# Changes to a minibinder for a Comamonas blue light sensor protein

The target is the blue light sensor protein from Comamonas.

Target sequence: MKHLLGCFLYHSEIASDASTSCVADITRVSRRFNEAHGITGILIFDGQRFVQYMEGPQQQVIALAKKISLDNRHTNFTAQHEARGITSRLFSGWTMAYLSVEDAEPLAQMWVVDGDAAMSCLQQLLPMLDAA

Starting binder sequence: MTPEEKFDKALQEAIKDPESRKEIIKTATLLAKIAFYQIKLGLALESRSDDAEIEENLEDLITAFTAMLAASLRIIAITRNYERSQQ

Predicted starting complex, target first:
């Protein structure tokens, strides 16, 4: 069956009342779910903030983005980029990555851009990440 | 009071001291690096296993190290945020 591909990019902040153990739970569930549904991408956490880019079957990406936006383990959910009918993927799998906040705010740059600029910012950030 | 609440209270007191902040960031950074490499090792071992019990145990360990990573990053963020609030 031919799949129309879509993508979605958002940022958010871990909820003040959420335990950091929720990141482990999110990662475990997301890795299994995304593999089963053909979703690839990256989830980035820096100790306070999340950024996620996800791509895959268009209907699955849209449904997952909505589910994520309603998740109370994070706040300030902000959609930065969405595209439908994309022709290729950026990622071969779904991974989690982290950034240490020891240096200047690498993820802070994502907060001030959207659309194509947010996608460019993400792609410039990727070589600086450790991802698994 | 849960262990997590006791730790948070102790952290909030410790970060008031500049020398303690330096040691906290140094230690949490090391713990984050250790946790990340253990996650990588766990995933590599899982990909080579055909035993469901071994795979489940590896997933539990990967989850535990992901929690350690997330907690370590959070400690650094809290400490840095406090430091910025003092400037």
């Amino acid at each position: 069956m031919k799949h129309l591909l879509g993508c979605f990019l958002y940022h958010s902040e871990i909820a003040s009342d959420a335990s950091t153990s929720c990141v482990a739970d999110i990662t475990r569930v997301s890795r299994r779910f995304n593999e089963a549904h053909g979703i690839t991408g990256i989830l980035i956490f820096d100790g306070q903030r999340f950024v996620q880019y996800m791509e895959g079957p268009q209907q699955q990406v849209i449904a997952l983005a909505k589910k994520i936006s309603l998740d109370n383990r994070h706040t300030n959910f902000t959609a930065q980029h969405e595209a439908r009918g994309i022709t290729s993927r950026l990622f071969s799998g779904w991974t989690m990555a982290y950034l240490s906040v020891e240096d200047a705010e690498p993820l802070a740059q994502m907060w001030v851009v959207d659309g194509d600029a947010a996608m460019s910012c993400l792609q410039q950030l990727l070589p600086m990440l450790d991802a698994a | 009071m849960t262990p997590e609440e006791k730790f948070d209270k102790a952290l909030q007191e410790a970060i008031k001291d500049p020398e303690s902040r330096k040691e906290i960031i140094k230690t949490a950074t090391l713990l984050a690096k250790i946790a990340f490499y253990q996650i990588k090792l766990g995933l590599a071992l899982e990909s080579r296993s055909d035993d469901a019990e071994i795979e489940e145990n590896l997933e539990d360990l990967i989850t535990a190290f992901t929690a350690m990573l997330a907690a370590s990053l959070r400690i650094i963020a809290i400490t840095r945020n406090y430091e910025r609030s003092q400037q």

All structures and binding effects described here are predicted by computation, and none was measured.

1. The variant T29Y+R80N is predicted to bind far worse than the starting design. Binder T29, on helix 2, only grazes target E102, while binder R80, on helix 3, lightly touches target V101 and E102. The changes put a bulky ring beside this acidic loop and remove a positive charge near it. Either could be costly, but the variant cannot be placed reliably on the target, so its new contacts are unknown.

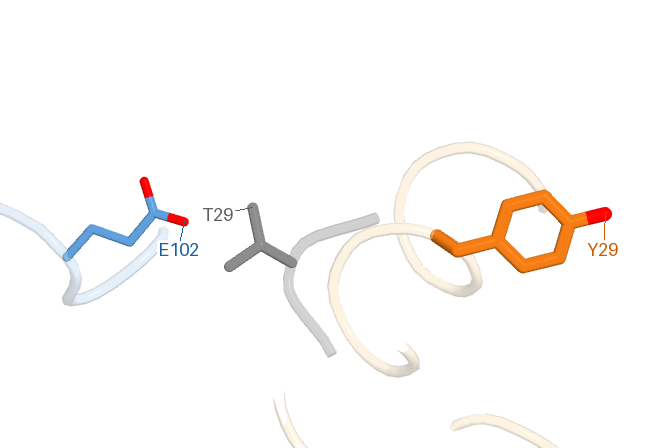
T29Y near target E102, overlaid on the earlier design's pose, with the old side chain gray, the new one orange and the target blue. The close-ups each come from a single predicted structure, whose polar contacts are dashed; the text follows the consensus of the predictions, so the two can differ.

2. T29I+R80H is strongly disfavored by the calculation, compared with the starting design. The same two binder positions now offer a branched hydrocarbon and a mostly uncharged ring, and no dependable complex emerges. Both variants give up a small polar residue and an arginine near target E102, and neither separates the effects of those losses.

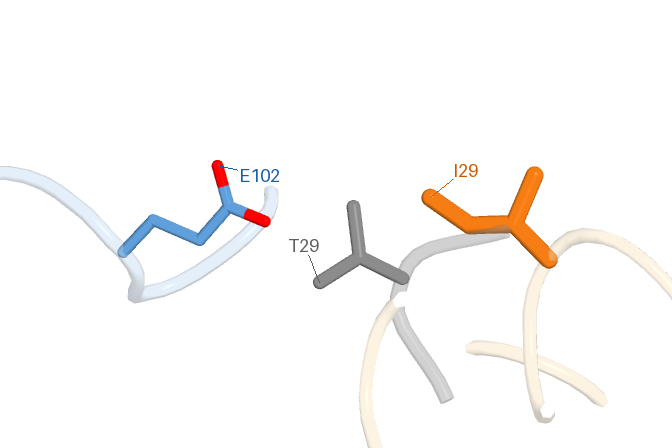
T29I beside target E102, overlaid on the earlier design's pose.

3. With T66K, the design is expected to be a much weaker binder. Binder T66, on helix 3, rests against A24 in a target helix. The lysine variant has no well-defined bound arrangement. A likely reason is that closely packed helices leave little room for a long side chain whose charged tip needs water or an acidic partner.

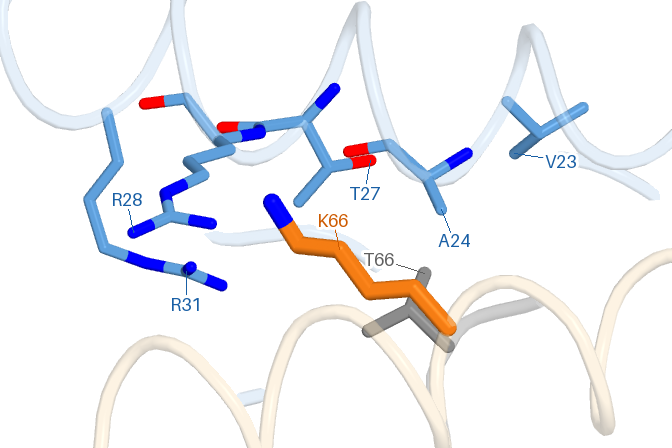
T66K on the earlier design's pose, with target V23, A24, T27, R28 and R31.

4. I39V makes the design far less likely to bind, by the model. Binder I39, on helix 2, has only a glancing contact with target A132, and valine is just one carbon smaller. Even so, the binder no longer settles into a reliable position. That faint original contact does not explain so large an effect.

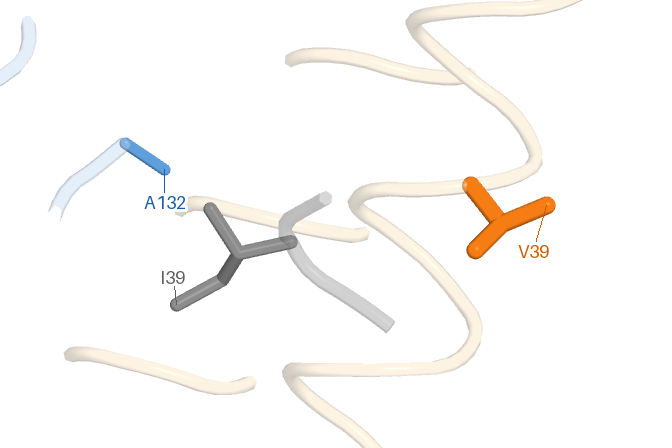
I39V and target A132, shown on the earlier design's pose.

5. A71Q is computed to be highly unfavorable. Binder A71, on helix 3, just brushes target T20. Glutamine replaces its methyl group with a longer, polar side chain, and the resulting complex is too uncertain to interpret. The contacts offer no clear cause.

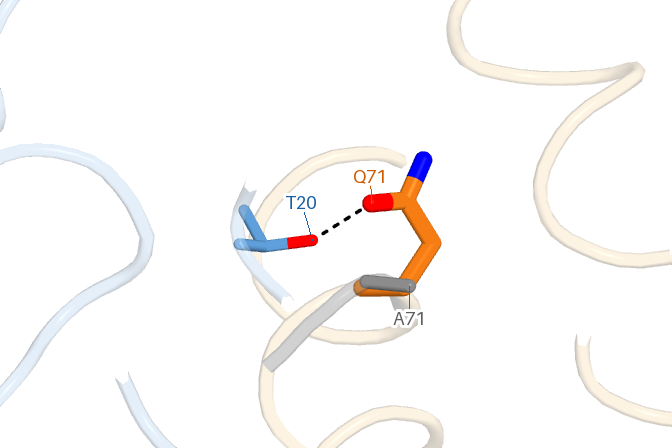
A71Q beside target T20.

6. The calculation strongly disfavors L43D+R84H. In the starting design, binder L43 on helix 2 lies against target R31 and A132, and binder R84 on helix 3 forms a salt bridge with target E105. Aspartate removes hydrophobic surface, and histidine largely removes the positive charge. Either loss could matter, and with no trustworthy placement there is no evidence that the aspartate pairs with target R31.

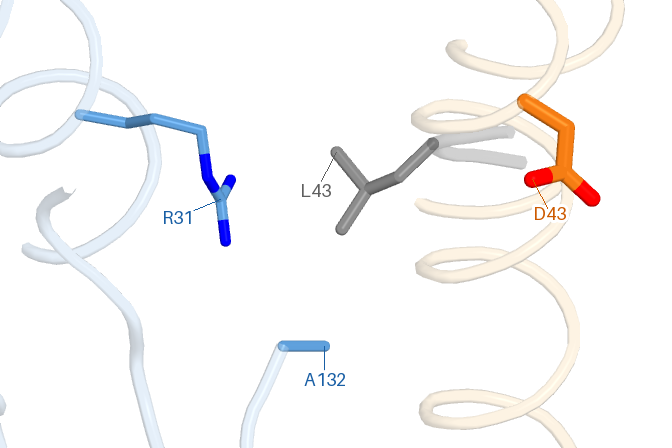
L43D with target R31 and A132, overlaid on the earlier design's pose.

7. L69I+L73R is predicted to bind much worse than the starting design. These binder leucines sit one turn apart on helix 3, and both press against Y98 in a target strand. Isoleucine moves the branch point next to the backbone, while arginine brings charge into a hydrophobic contact. The variant has no convincing fit, and either change could be responsible.

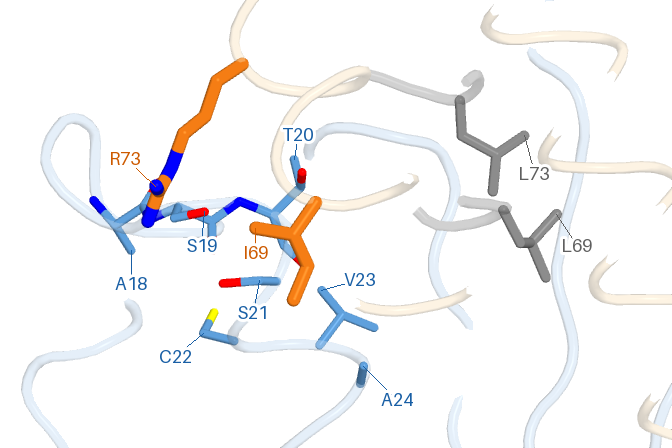
L69I+L73R on the earlier design's pose, with target residues A18 through A24.

8. E59Y+L69F is expected to give a far weaker binder. On helix 3, binder E59 barely reaches target R28, and binder L69 meets target Y98. Tyrosine removes a negative charge near the arginine, while phenylalanine reshapes a hydrophobic contact. The new complex is unreliable, and this pair cannot tell us how a ring at position 69 would fare alone.

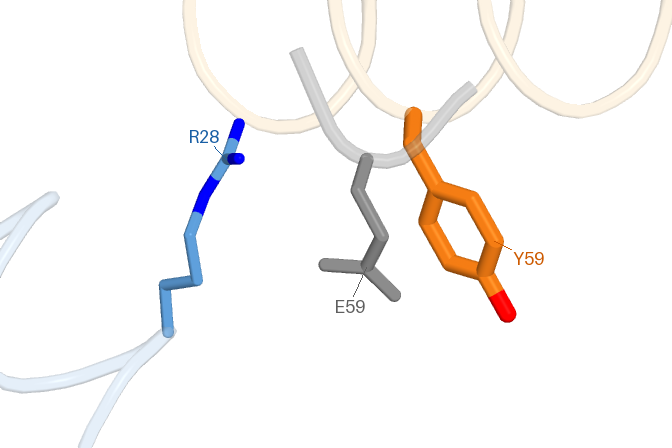
E59Y beside target R28.

9. S20A leaves predicted binding about the same. Binder position 20 lies on helix 2 and makes no lasting contact with the target as either serine or alanine, so its hydroxyl group appears dispensable. The starting design remains the best design so far.

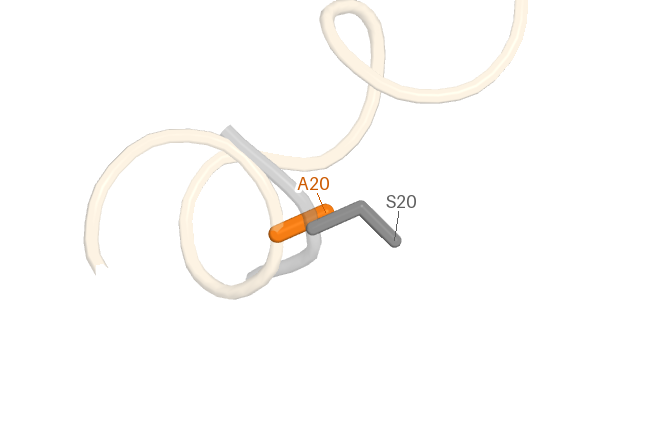
S20A in the binder, with no target residue close enough to be drawn.

10. By the model, L73I is much less likely to bind. Binder L73 lies against target Y98, and with isoleucine the binder has no dependable position on the target. The two side chains share their size and hydrophobic character, so the result suggests that shape matters here. Branching next to the backbone may spoil the packing or suit the helix less well.

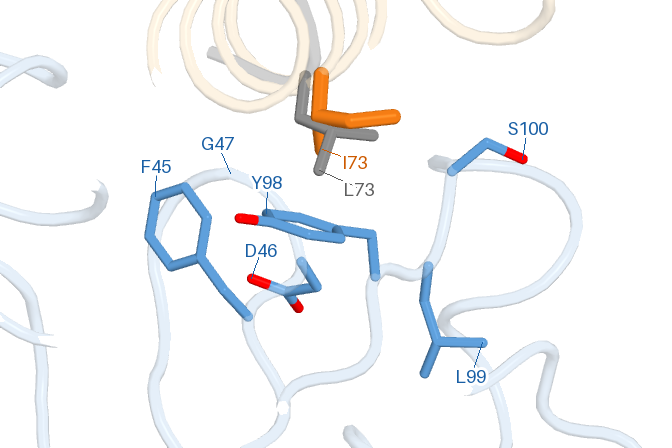
L73I among target F45, D46, G47, Y98, L99 and S100.

11. D17S+A71F is predicted to bind better and becomes the best design so far, with both changes carried forward. Binder position 17, in a loop, has no persistent target contact before or after, and F71 only grazes target T20, as the alanine did. The differences appear elsewhere: binder L69 gains target M96 and binder L73 gains target F45, while binder I76 loses target V101. Helix 3 may sit better against the target's hydrophobic strands, but neither change can be credited individually.

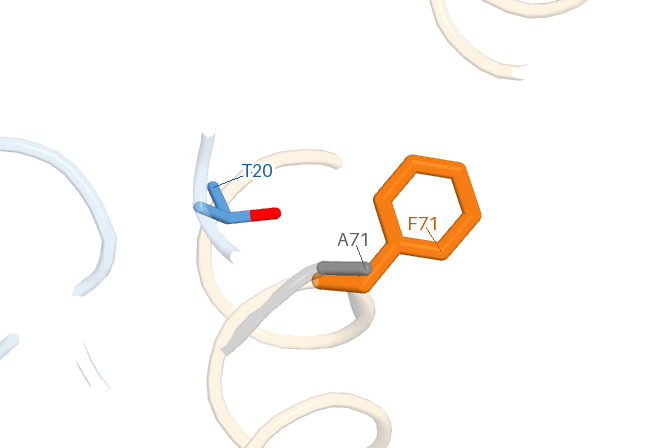
A71F beside target T20.

12. L43F+R80K is disfavored by the calculation relative to the best design so far. Binder F43 keeps the leucine's contacts with target R31 and A132. Binder K80 keeps the arginine's hydrogen bond to the backbone of target E102 and also packs against that residue. Elsewhere, binder E56 gains a salt bridge to target R32 and binder L73 reaches target S100, but binder L69 loses target M96. That hydrophobic contact may be worth more than the additions, although which change disturbs it is unknown.

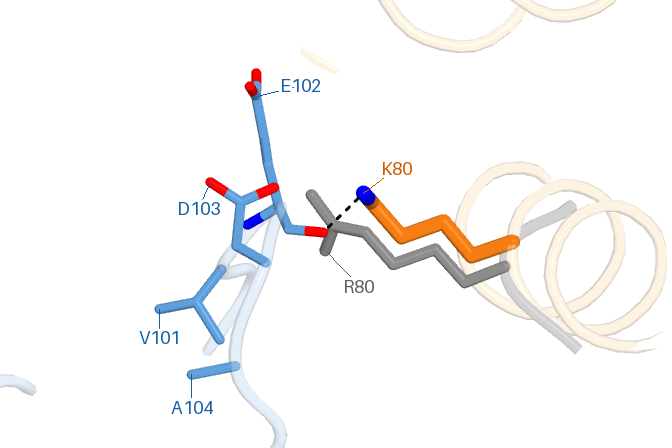
R80K with target V101, E102, D103 and A104.

13. With L69W, the design is expected to be a stronger binder, and this change joins D17S+A71F in the best design so far. The binder's leucine touches target M96 and Y98, and tryptophan keeps both while extending to target F45. Its broad ring system plausibly covers this aromatic and methionine patch more fully. On helix 2, binder I25, K33 and F36 gain contacts with target E102, S100 and M96, respectively, while binder R84 loses its contact with target E105.

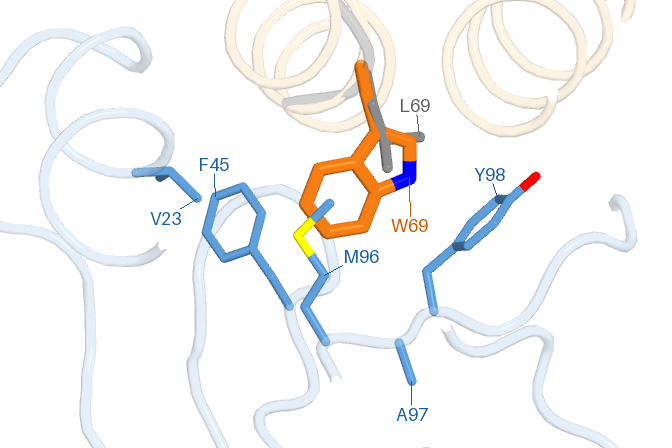
L69W among target V23, F45, M96, A97 and Y98.

14. Q12L+E46Q is computed to be roughly neutral and is not kept. Binder positions 12, on helix 1, and 46, on helix 2, have no sustained target contact in either form. New contacts appear between binder E59 and target R28 and between binder L73 and target D46, but they bring no clear predicted benefit.

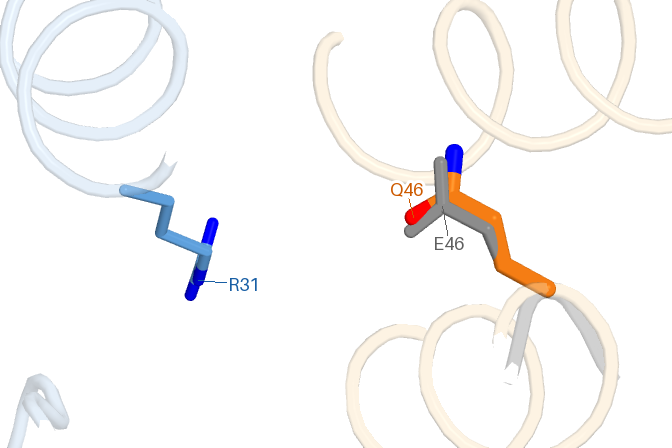
E46Q near target R31.

15. P3A+E46Q is predicted to bind about as well as the best design so far, which stays unchanged. Binder position 3, near the start of helix 1, does not consistently engage the target before or after, and neither does position 46. Binder E59 gains packing against target R28 and a salt bridge with target R32. Such a charge pair may add little because water competes for both partners.

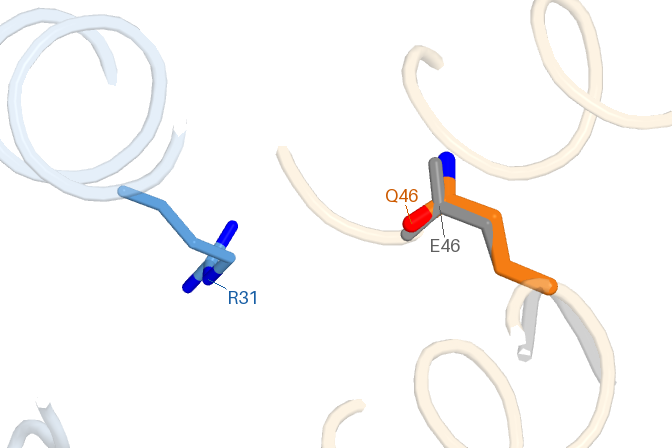
The binder change E46Q, shown with target R31.

16. W69A is computed to be very unfavorable, so tryptophan stays. Where binder W69 spans target F45, M96 and Y98, alanine reaches only Y98. Binder F36 and I39 also lose target M96, and binder K33 loses target S100. New contacts from binder I39 to target Y98 and from binder R80 to the backbone of target V101 do not compensate. This single change suggests that the large ring both covers the hydrophobic patch and supports the packing of helix 2.

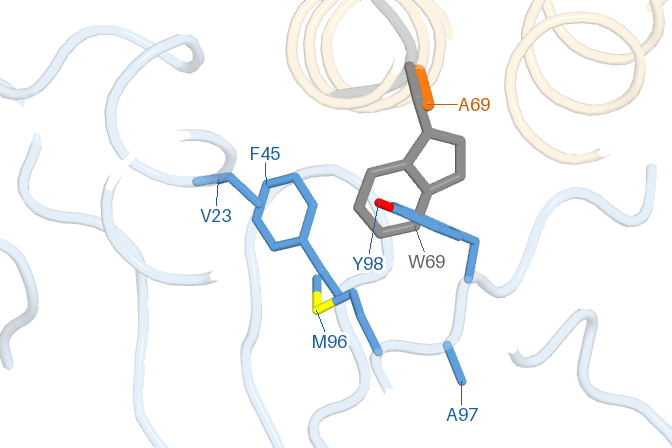
W69A among target V23, F45, M96, A97 and Y98.

17. The calculation neither favors nor disfavors L43I+E46Q, and the pair is not carried forward. Binder I43 retains target A132 but loses the leucine's contact with target R31, while position 46 still has no stable partner. Binder E59 and T63 gain packing against target R28. At least in this combination, the contact from position 43 to target R31 seems expendable.

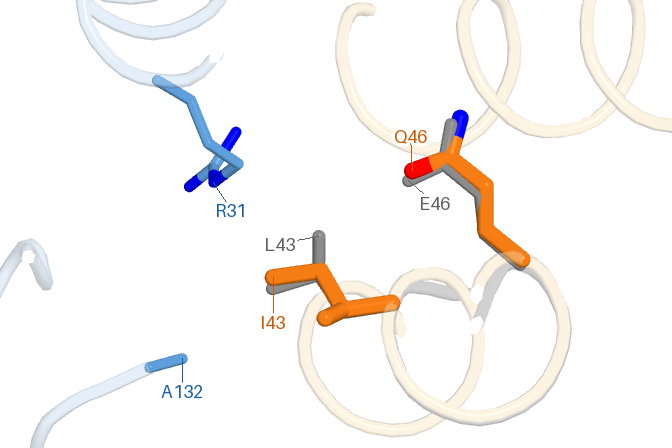
L43I+E46Q with target R31 and A132.

18. A10E is about as likely to bind as the best design so far, by the model, and is not adopted. Neither alanine nor glutamate at this helix 1 position holds a contact with the target, which probably explains why the added charge matters so little.

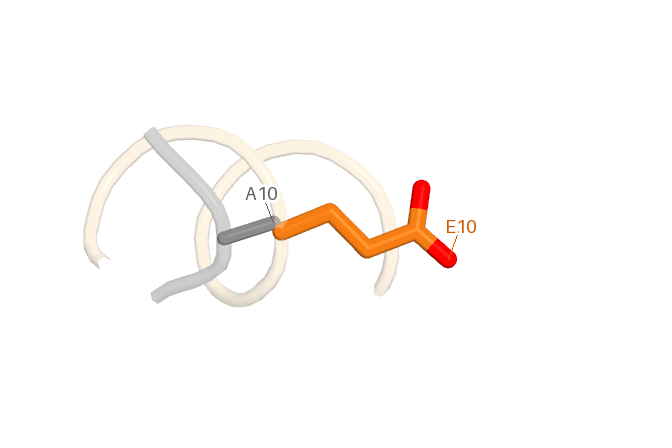
A10E in the binder, with no target residue near enough to be drawn.

19. L43S+T66I is predicted to bind far worse than the best design so far. Serine at binder position 43 gives up the contacts with target R31 and A132. Binder I66 keeps the threonine's contacts with target A24 and M96 and adds target V23 and T27. Binder E59 and L73 gain target R28 and D46, respectively, but binder I25 and T29 lose target E102, and binder E56 loses its salt bridge to target R28. Lost hydrophobic packing at position 43 is a plausible cause, though the larger residue at 66 could also shift the helices.

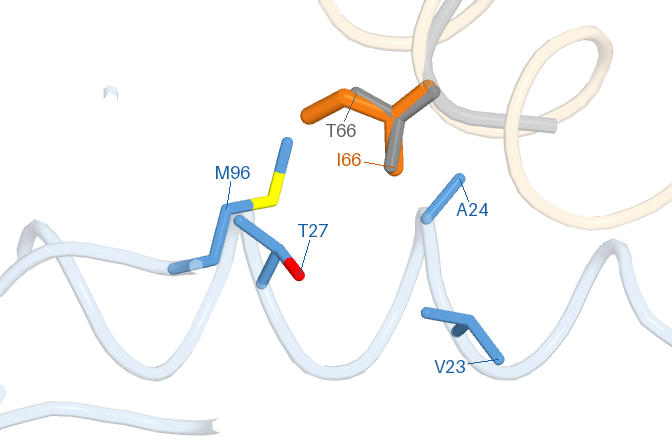
T66I with target V23, A24, T27 and M96.

The best design overall carries D17S+L69W+A71F. It is predicted to bind far better than the starting design, and its interface is modelled with confidence.

Final binder sequence: MTPEEKFDKALQEAIKSPESRKEIIKTATLLAKIAFYQIKLGLALESRSDDAEIEENLEDLITAFTAMWAFSLRIIAITRNYERSQQ

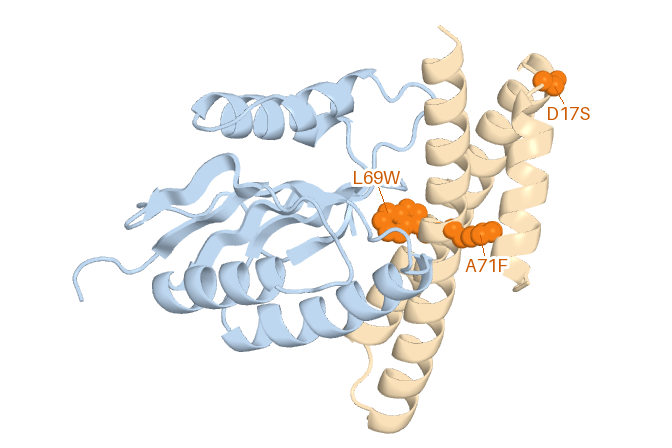
The whole final complex, with the target pale blue, the binder pale orange and the side chains that differ from the start as orange spheres.

Against this target, the predictions favor a binder whose helices 2 and 3 cover the hydrophobic strand residues F45, M96 and Y98. Tryptophan is the best residue tried at binder position 69, ahead of leucine and far ahead of alanine. Phenylalanine and isoleucine there appear only in strongly disfavored pairs, so size alone is not an established rule. Around the tryptophan, binder F36, I39, A70 and L73 complete the hydrophobic face. Exact shape appears to count, since leucine is strongly preferred to isoleucine at 73, and isoleucine to valine at 39.

Along the target helix, the predictions favor keeping the compact binder T66 against target A24 and an aliphatic residue, leucine or isoleucine, at binder position 43. Polar contacts border this core in the final model: binder E56, E59 and D60 pair with target R28, binder E56 also with target R32, and binder K40 with target D130. Binder K33 and R80 form hydrogen bonds to the target backbone at S100 and E102, though no variant isolates the value of these polar contacts. D17S+A71F is favored as a pair, although neither residue makes a substantial contact.

The calculations argue against lysine at binder position 66, glutamine at 71 and alanine at 69. They also disfavor every variant that replaces binder R80 or makes position 43 polar, with the caution that each carries a second change. The changes tried at binder positions 3, 10, 12, 20 and 46 leave predicted binding much as it is.